Side-chain changes in a minibinder against chaperonin GroS

Target, eukaryotic chaperonin GroS: MSVSGAVKRIIPLFDRVLVQRVKAAERTASGLYIPEKSQETLNEAVVVAVGPGAPDKDGVVRPVAVKEGERILLPPYGGNSVKVGDQEYFLYRDSEILAKLSE

Starting binder: NEEDAAAEAGFPPAYLQHFAFFREEARGLSLRQLRGYRRFLKRLIRERGDELSDDQLRVFRRAVQILARAIREKARALQ

In silico complex, binder last:
């Protein structure tokens, strides 16, 4: 059985985390133009995959702090864009993640 | 290089850049870190391979090969 054409994710290495940015909602209930200020100051994403961790100075592998499915806050910069199929993902290091967003 | 390209030919194009980043990061690691990570990945494949997807297995096996070469290169440079 071939894959159904769903996302073929990059399998992160080291302490890299594969994320998908939450698309900004551009619509309002009436379709009016919305102020861009709050959208541009926060980058929210969902964790799609996590790497196995990175070795510390003693060579002991430390796991990443986030898990698949968690919502996180990212800086407005950084990360490497990765396209898999027709979907765009980003690779960030665990240390670049600003916060977990609790639900 | 040509050896990397041949080894990675069966991966989707996005992985080629992914492995390039991995090689660059590996160059910055000490021998202790490289050996620790290679050992960890080999153990993960050996002990939990049944729990890994086919993609995870292929990626981790390639990473082990990259680390083995990085170890040899760094060991030679320290002589």
């Amino acid at each position: 059985m071939s894959v159904s054409g769903a996302v073929k994710r990059i399998i992160p290495l080291f302490d890299r985390v594969l994320v998908q940015r939450v698309k900004a909602a551009e619509r309002t209930a009436s379709g009016l133009y919305i102020p861009e200020k709050s959208q541009e100051t926060l980058n929210e994403a969902v964790v799609v995959a996590v790497g196995p961790g990175a070795p510390d100075k003693d060579g002991v592998v430390r796991p990443v702090a986030v898990k698949e499915g968690e919502r996180i806050l990212l800086p407005p910069y950084g990360g490497n864009s990765v396209k898999v199929g027709d979907q765009e993902y980003f690779l960030y290091r665990d240390s670049e993640i600003l916060a977990k967003l609790s639900e | 290089n040509e050896e990397d390209a041949a080894a990675e030919a069966g991966f989707p194009p996005a992985y080629l850049q992914h492995f390039a980043f991995f090689r660059e990061e590996a160059r910055g690691l000490s021998l202790r870190q490289l050996r620790g990570y290679r050992r960890f990945l080999k153990r993960l494949i050996r002990e939990r391979g049944d729990e890994l997807s086919d993609d995870q297995l292929r990626v981790f096996r390639r990473a082990v090969q990259i680390l083995a070469r990085a170890i040899r290169e760094k060991a030679r440079a320290l002589q």

All structures and shifts in binding here come from computation, not measurement.

Problem 1. The template, meaning the best design so far, is initially the starting binder. Its F22, in helix 2, rests against target L13 and F14. Does F to T at position 22 improve or worsen predicted binding?

Solution. It worsens it greatly, and no reliable complex emerges. Threonine is probably too small and polar to cover this hydrophobic pair.

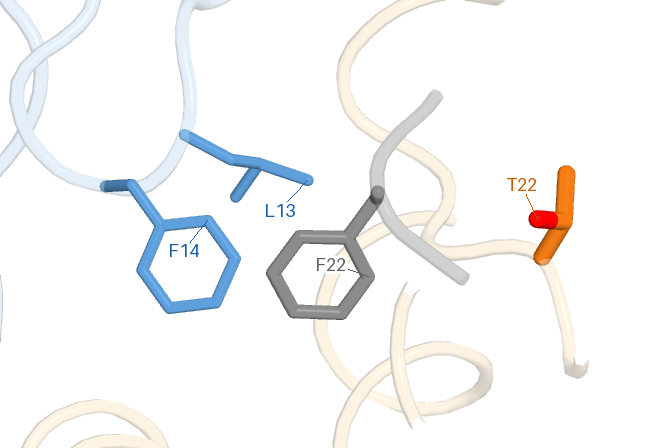
F to T at position 22, overlaid on the template's pose by target L13 and F14 (old side chain gray, new orange, target blue). Each close-up shows one of several predicted models, with close polar atoms joined by dashes; only those that persist from model to model count as bonds in the text.

Problem 2. Binder F21 touches target N80, binder F22 target L13 and F14, and binder F40 target P52 and V61. What is the predicted verdict on F to Y at positions 21 and 40 with F to W at 22?

Solution. Unfavorable: weaker modelled binding. The rings all grow and gain polar groups, but with the pose uncertain, none can be singled out.

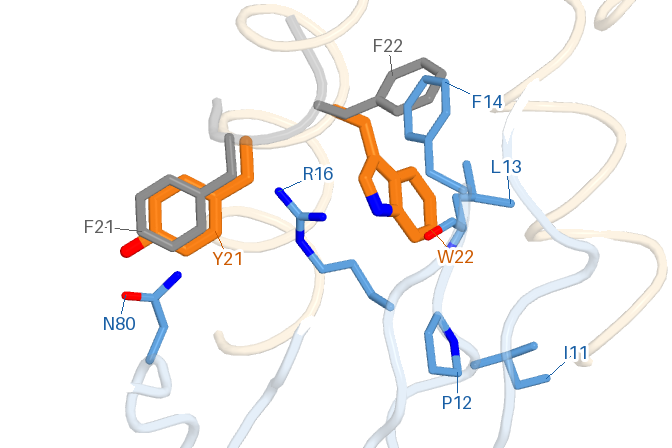
F to W at 22 and F to Y at 21, near target L13, F14, R16 and N80.

Problem 3. Binder D55, in helix 4, lies against target I11. With D to F at position 55, is predicted binding worse than the template's?

Solution. Yes, worse. No dependable pose shows why, though a nearby isoleucine apparently does not guarantee a home for a ring.

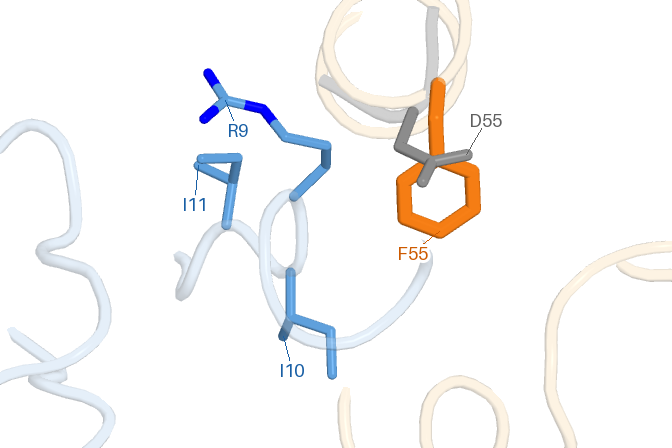
D to F at 55, near target R9, I10 and I11.

Problem 4. Binder F22 still covers target L13 and F14. Where does F to W at position 22, alone, stand in predicted binding?

Solution. Behind the template, with its placement unresolved. Since threonine also fared badly, the site seems to prefer a ring of phenylalanine's size.

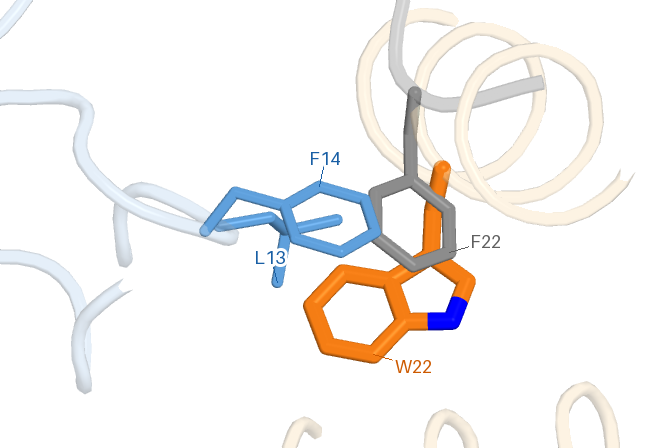
F to W at 22, near target L13 and F14.

Problem 5. Binder Y15, in helix 2, touches target I10 and hydrogen-bonds to the backbone of target R9. Does Y to Q at position 15 lose predicted affinity?

Solution. No, predicted affinity rises sharply, and this becomes the template. Q15 touches target I10 and I11 and bonds to the I11 backbone, while binder H18 shifts its backbone bond from target I11 to L13. The slimmer amide may let both residues fit this loop better.

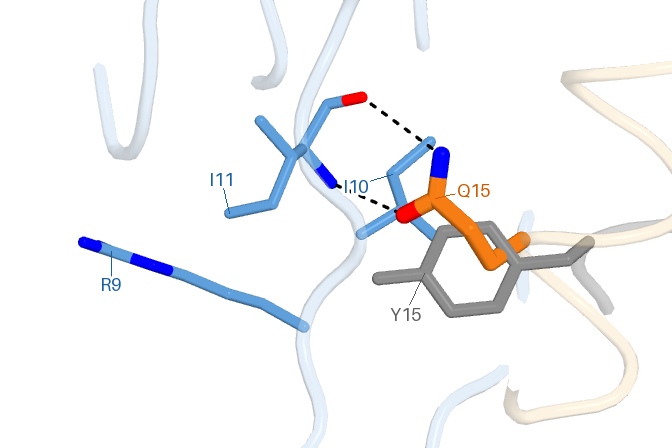
Y to Q at 15, near target R9, I10 and I11.

Problem 6. Binder F40, in helix 3, spans target P52 and V61. Does F to V at position 40 improve or worsen modelled binding?

Solution. It worsens it substantially. Valine reaches only target V61, and binder F60 also loses target P52. A short side chain probably leaves this surface underfilled.

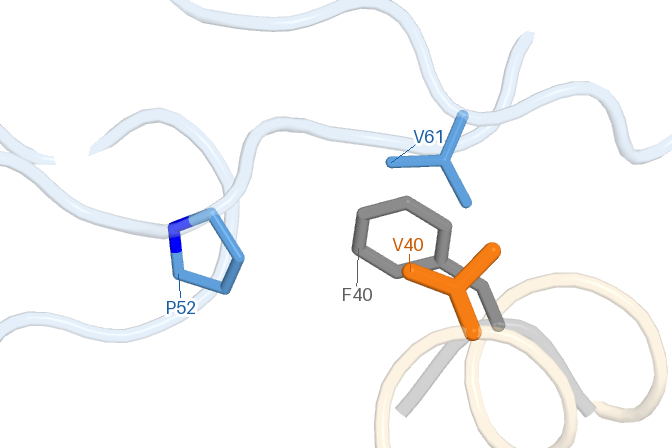
F to V at 40, near target P52 and V61.

Problem 7. Binder Q15 contacts target I10 and bonds to the target's I11 backbone. What is the verdict on Q to F at position 15?

Solution. Unfavorable: far weaker predicted binding, without a trustworthy pose. Phenylalanine restores a bulky ring and cannot make the amide's hydrogen bond, which likely explains the drop.

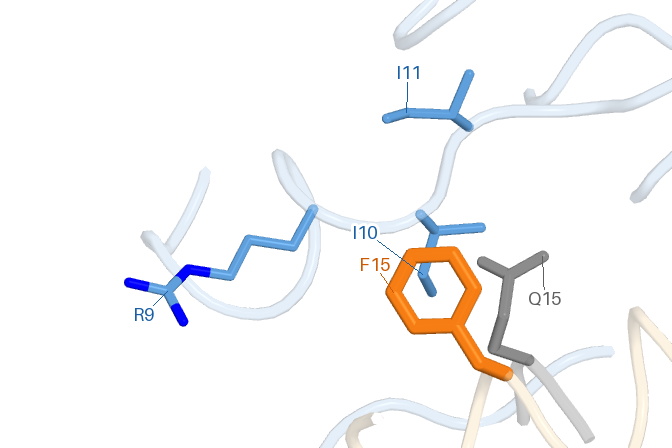
Q to F at 15, near target R9, I10 and I11.

Problem 8. Binder H18, in helix 2, touches target I10, P12, L13 and R16, bonding to the L13 backbone. Is H to Y at position 18 predicted to bind worse than the template?

Solution. Yes, far worse. Tyrosine keeps the bond and trades target R16 for L91, but binder Q15, F19 and D55 lose packing against target I11 or L13. The larger ring may prop its neighbours away.

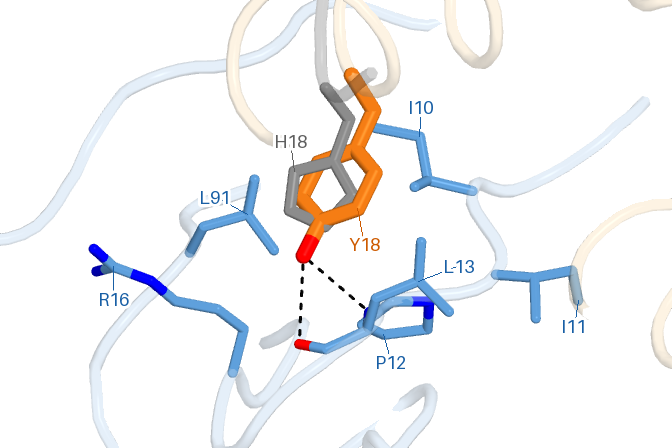
H to Y at 18, near target P12, L13, R16 and L91.

Problem 9. Binder A26, in helix 2, only grazes target F14. Where does A to F at position 26 stand in computed binding?

Solution. Far behind the template. The ring does reach target F14, but binder Y37 loses its hydrogen bond to the target's G53 backbone. Crowding is plausible, though the contacts hardly explain so large a drop.

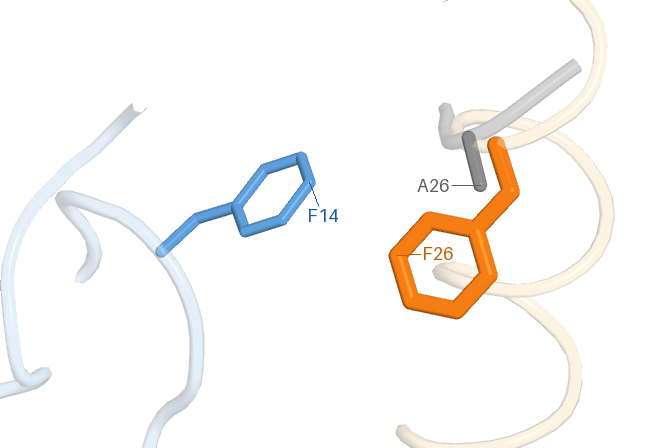
A to F at 26, near target F14.

Problem 10. Binder F21 now touches target R16, binder F22 target L13 and F14, and the binder's loop residue L29 target F14. Does combining F to L at position 21, F to Y at 22 and L to Y at 29 lose predicted affinity?

Solution. No, it gains predicted affinity, and all three changes enter the template. L21 adds target N80, Y22 keeps the same partners, and Y29 adds target P55. Broader coverage may help, but no single change can be credited.

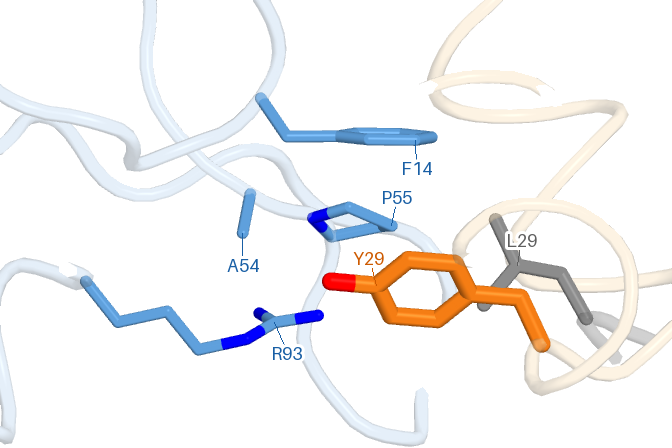
L to Y at 29, near target F14 and P55.

Problem 11. Binder L21, in helix 2, meets target R16 and N80. Does L to M at position 21 improve or worsen predicted binding?

Solution. Neither; it looks neutral, so leucine stays. Methionine also reaches target L91, a gain perhaps offset by its flexibility.

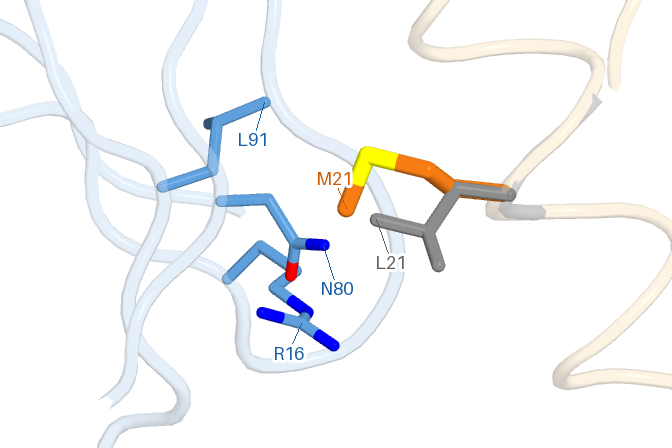
L to M at 21, near target R16, N80 and L91.

Problem 12. Binder Q15 bonds to target I11, binder L21 meets target R16 and N80, and binder F40 covers target P52 and V61. What is the verdict on Q to R at position 15, L to F at 21 and F to L at 40?

Solution. Unfavorable: much weaker predicted binding, with no well-defined complex. Losing the amide at 15 or bulk at 40 could contribute, but the effects cannot be separated.

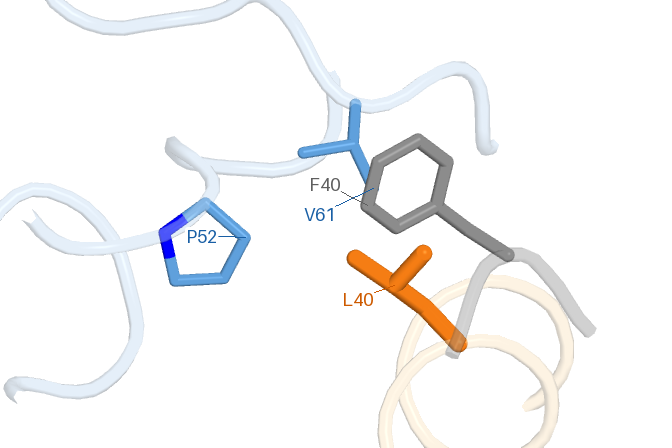
F to L at 40, near target P52 and V61.

Problem 13. Binder D55 now just brushes target K8 and I11. Is D to E at position 55 expected to bind worse than the template?

Solution. No, they are comparable, and aspartate stays. Glutamate skims target R9 and I11; with charge conserved and contact so light, extra length probably matters little.

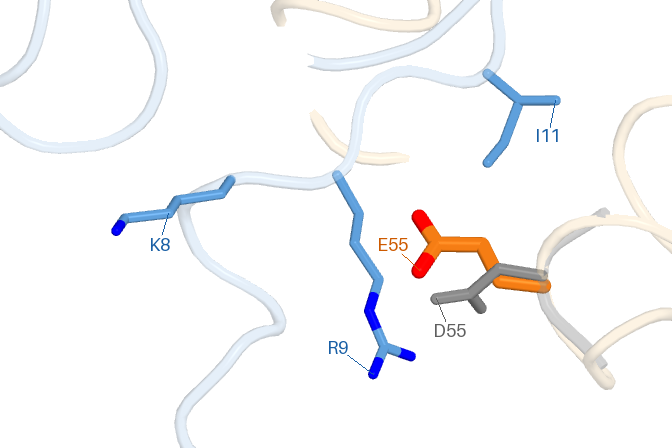
D to E at 55, near target K8, R9 and I11.

Problem 14. Binder H18 contacts target I10, P12, L13, R16 and L91, still bonding to the L13 backbone. Where does H to I at position 18 stand in predicted binding?

Solution. Ahead of the template, which it replaces. Isoleucine gives up the bond and nestles against target P12, L13 and L91, while binder Y37 bonds to target G53. A compact hydrophobic side chain seems to suit these nonpolar partners.

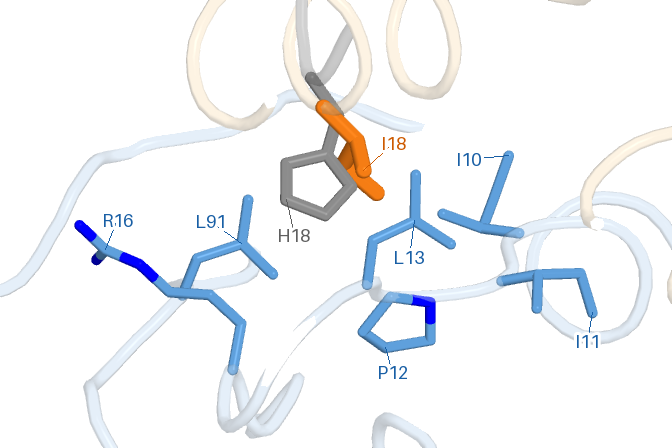
H to I at 18, near target P12, L13 and L91.

Problem 15. Binder L21 touches target N80, and binder F40 target P52 and V61. Binder E25 touches target F14 and forms salt bridges with target R16 and R93, close to the target's like-charged D15. Does combining L to D at position 21, E to A at 25 and F to R at 40 lose predicted affinity?

Solution. No, predicted affinity is preserved, and the template stands. D21 pairs with target R16, A25 keeps target F14, and R40 keeps target V61. The new salt bridge and reduced repulsion may balance the lost bridges.

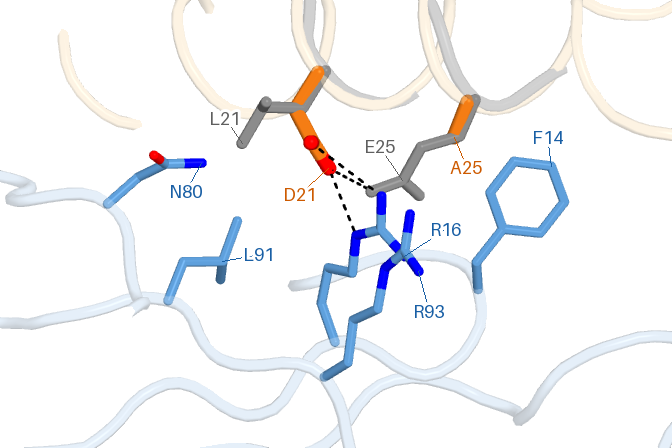
E to A at 25 and L to D at 21, near target F14, R16 and R93.

Problem 16. Binder Q33, in helix 3, lies along target P55, D56 and K57, bonding to the backbone of the first two. Does Q to L at position 33 improve or worsen modelled binding?

Solution. It worsens it. Leucine makes no lasting target contact, probably because it has no polar group to offer that backbone.

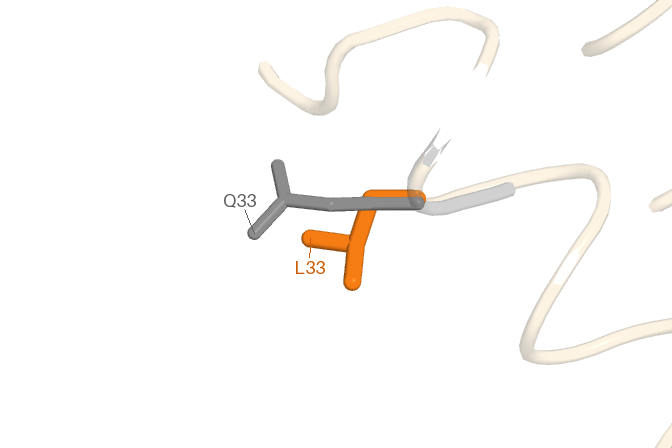
Q to L at 33, with the template overlaid on the new pose.

Problem 17. Binder Y22 covers target L13 and F14, binder F40 target P52 and V61, and binder Q56 target I11. What is the verdict on Y to F at position 22, F to Y at 40 and Q to E at 56?

Solution. Indifferent: no real change in predicted binding, so the template remains. Each keeps its partners, except that Y40 loses target P52. Similar shapes probably make the combination tolerable.

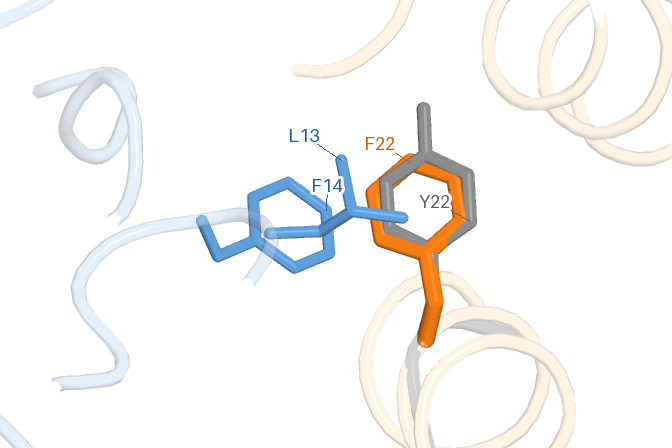
Y to F at 22, near target L13 and F14.

Problem 18. Binder I18 sits against target P12, L13 and L91. Is I to K at position 18 predicted to bind worse than the template?

Solution. Yes, far worse, and its bound arrangement is uncertain. Burying a charge on this nonpolar patch is the likely cost.

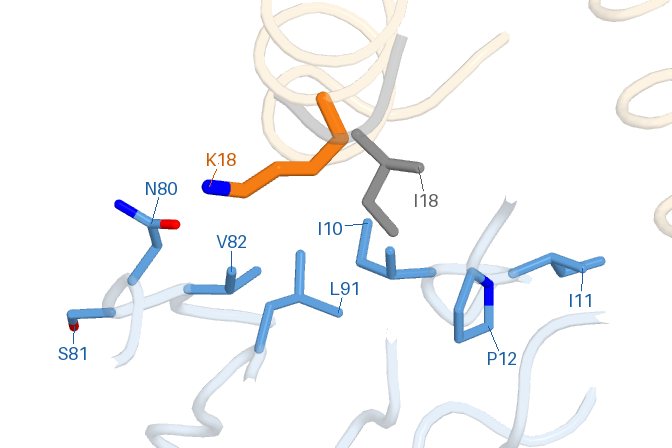
I to K at 18, near target I10, P12 and L91.

The best design carries Q15, I18, L21, Y22 and Y29, and is predicted to bind far better than the start: NEEDAAAEAGFPPAQLQIFALYREEARGYSLRQLRGYRRFLKRLIRERGDELSDDQLRVFRRAVQILARAIREKARALQ

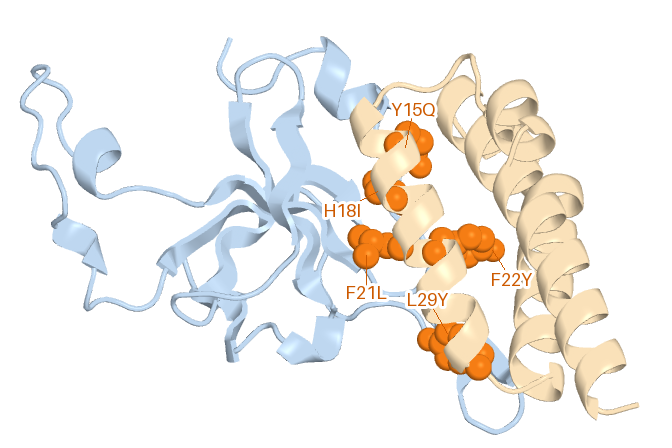
The final complex, with the target pale blue, the binder pale orange and side chains differing from the start as orange spheres.

The predictions favor a binder that covers the target's hydrophobic loop from I10 to F14 with closely sized side chains: a compact nonpolar one at binder position 18, a single aromatic ring at 22 and a small residue at 26. They also favor glutamines at 15 and 33, which hydrogen-bond to target backbone, and a large side chain at 40 against target V61. Binder L21 and Y29 belong to a favorable combination, though neither is shown to help alone.

Methionine at 21 and glutamate at 55 appear tolerated. The predictions disfavor aromatic rings at 15, tyrosine or lysine at 18, threonine or tryptophan at 22, phenylalanine at 26 or 55, leucine at 33 and valine at 40.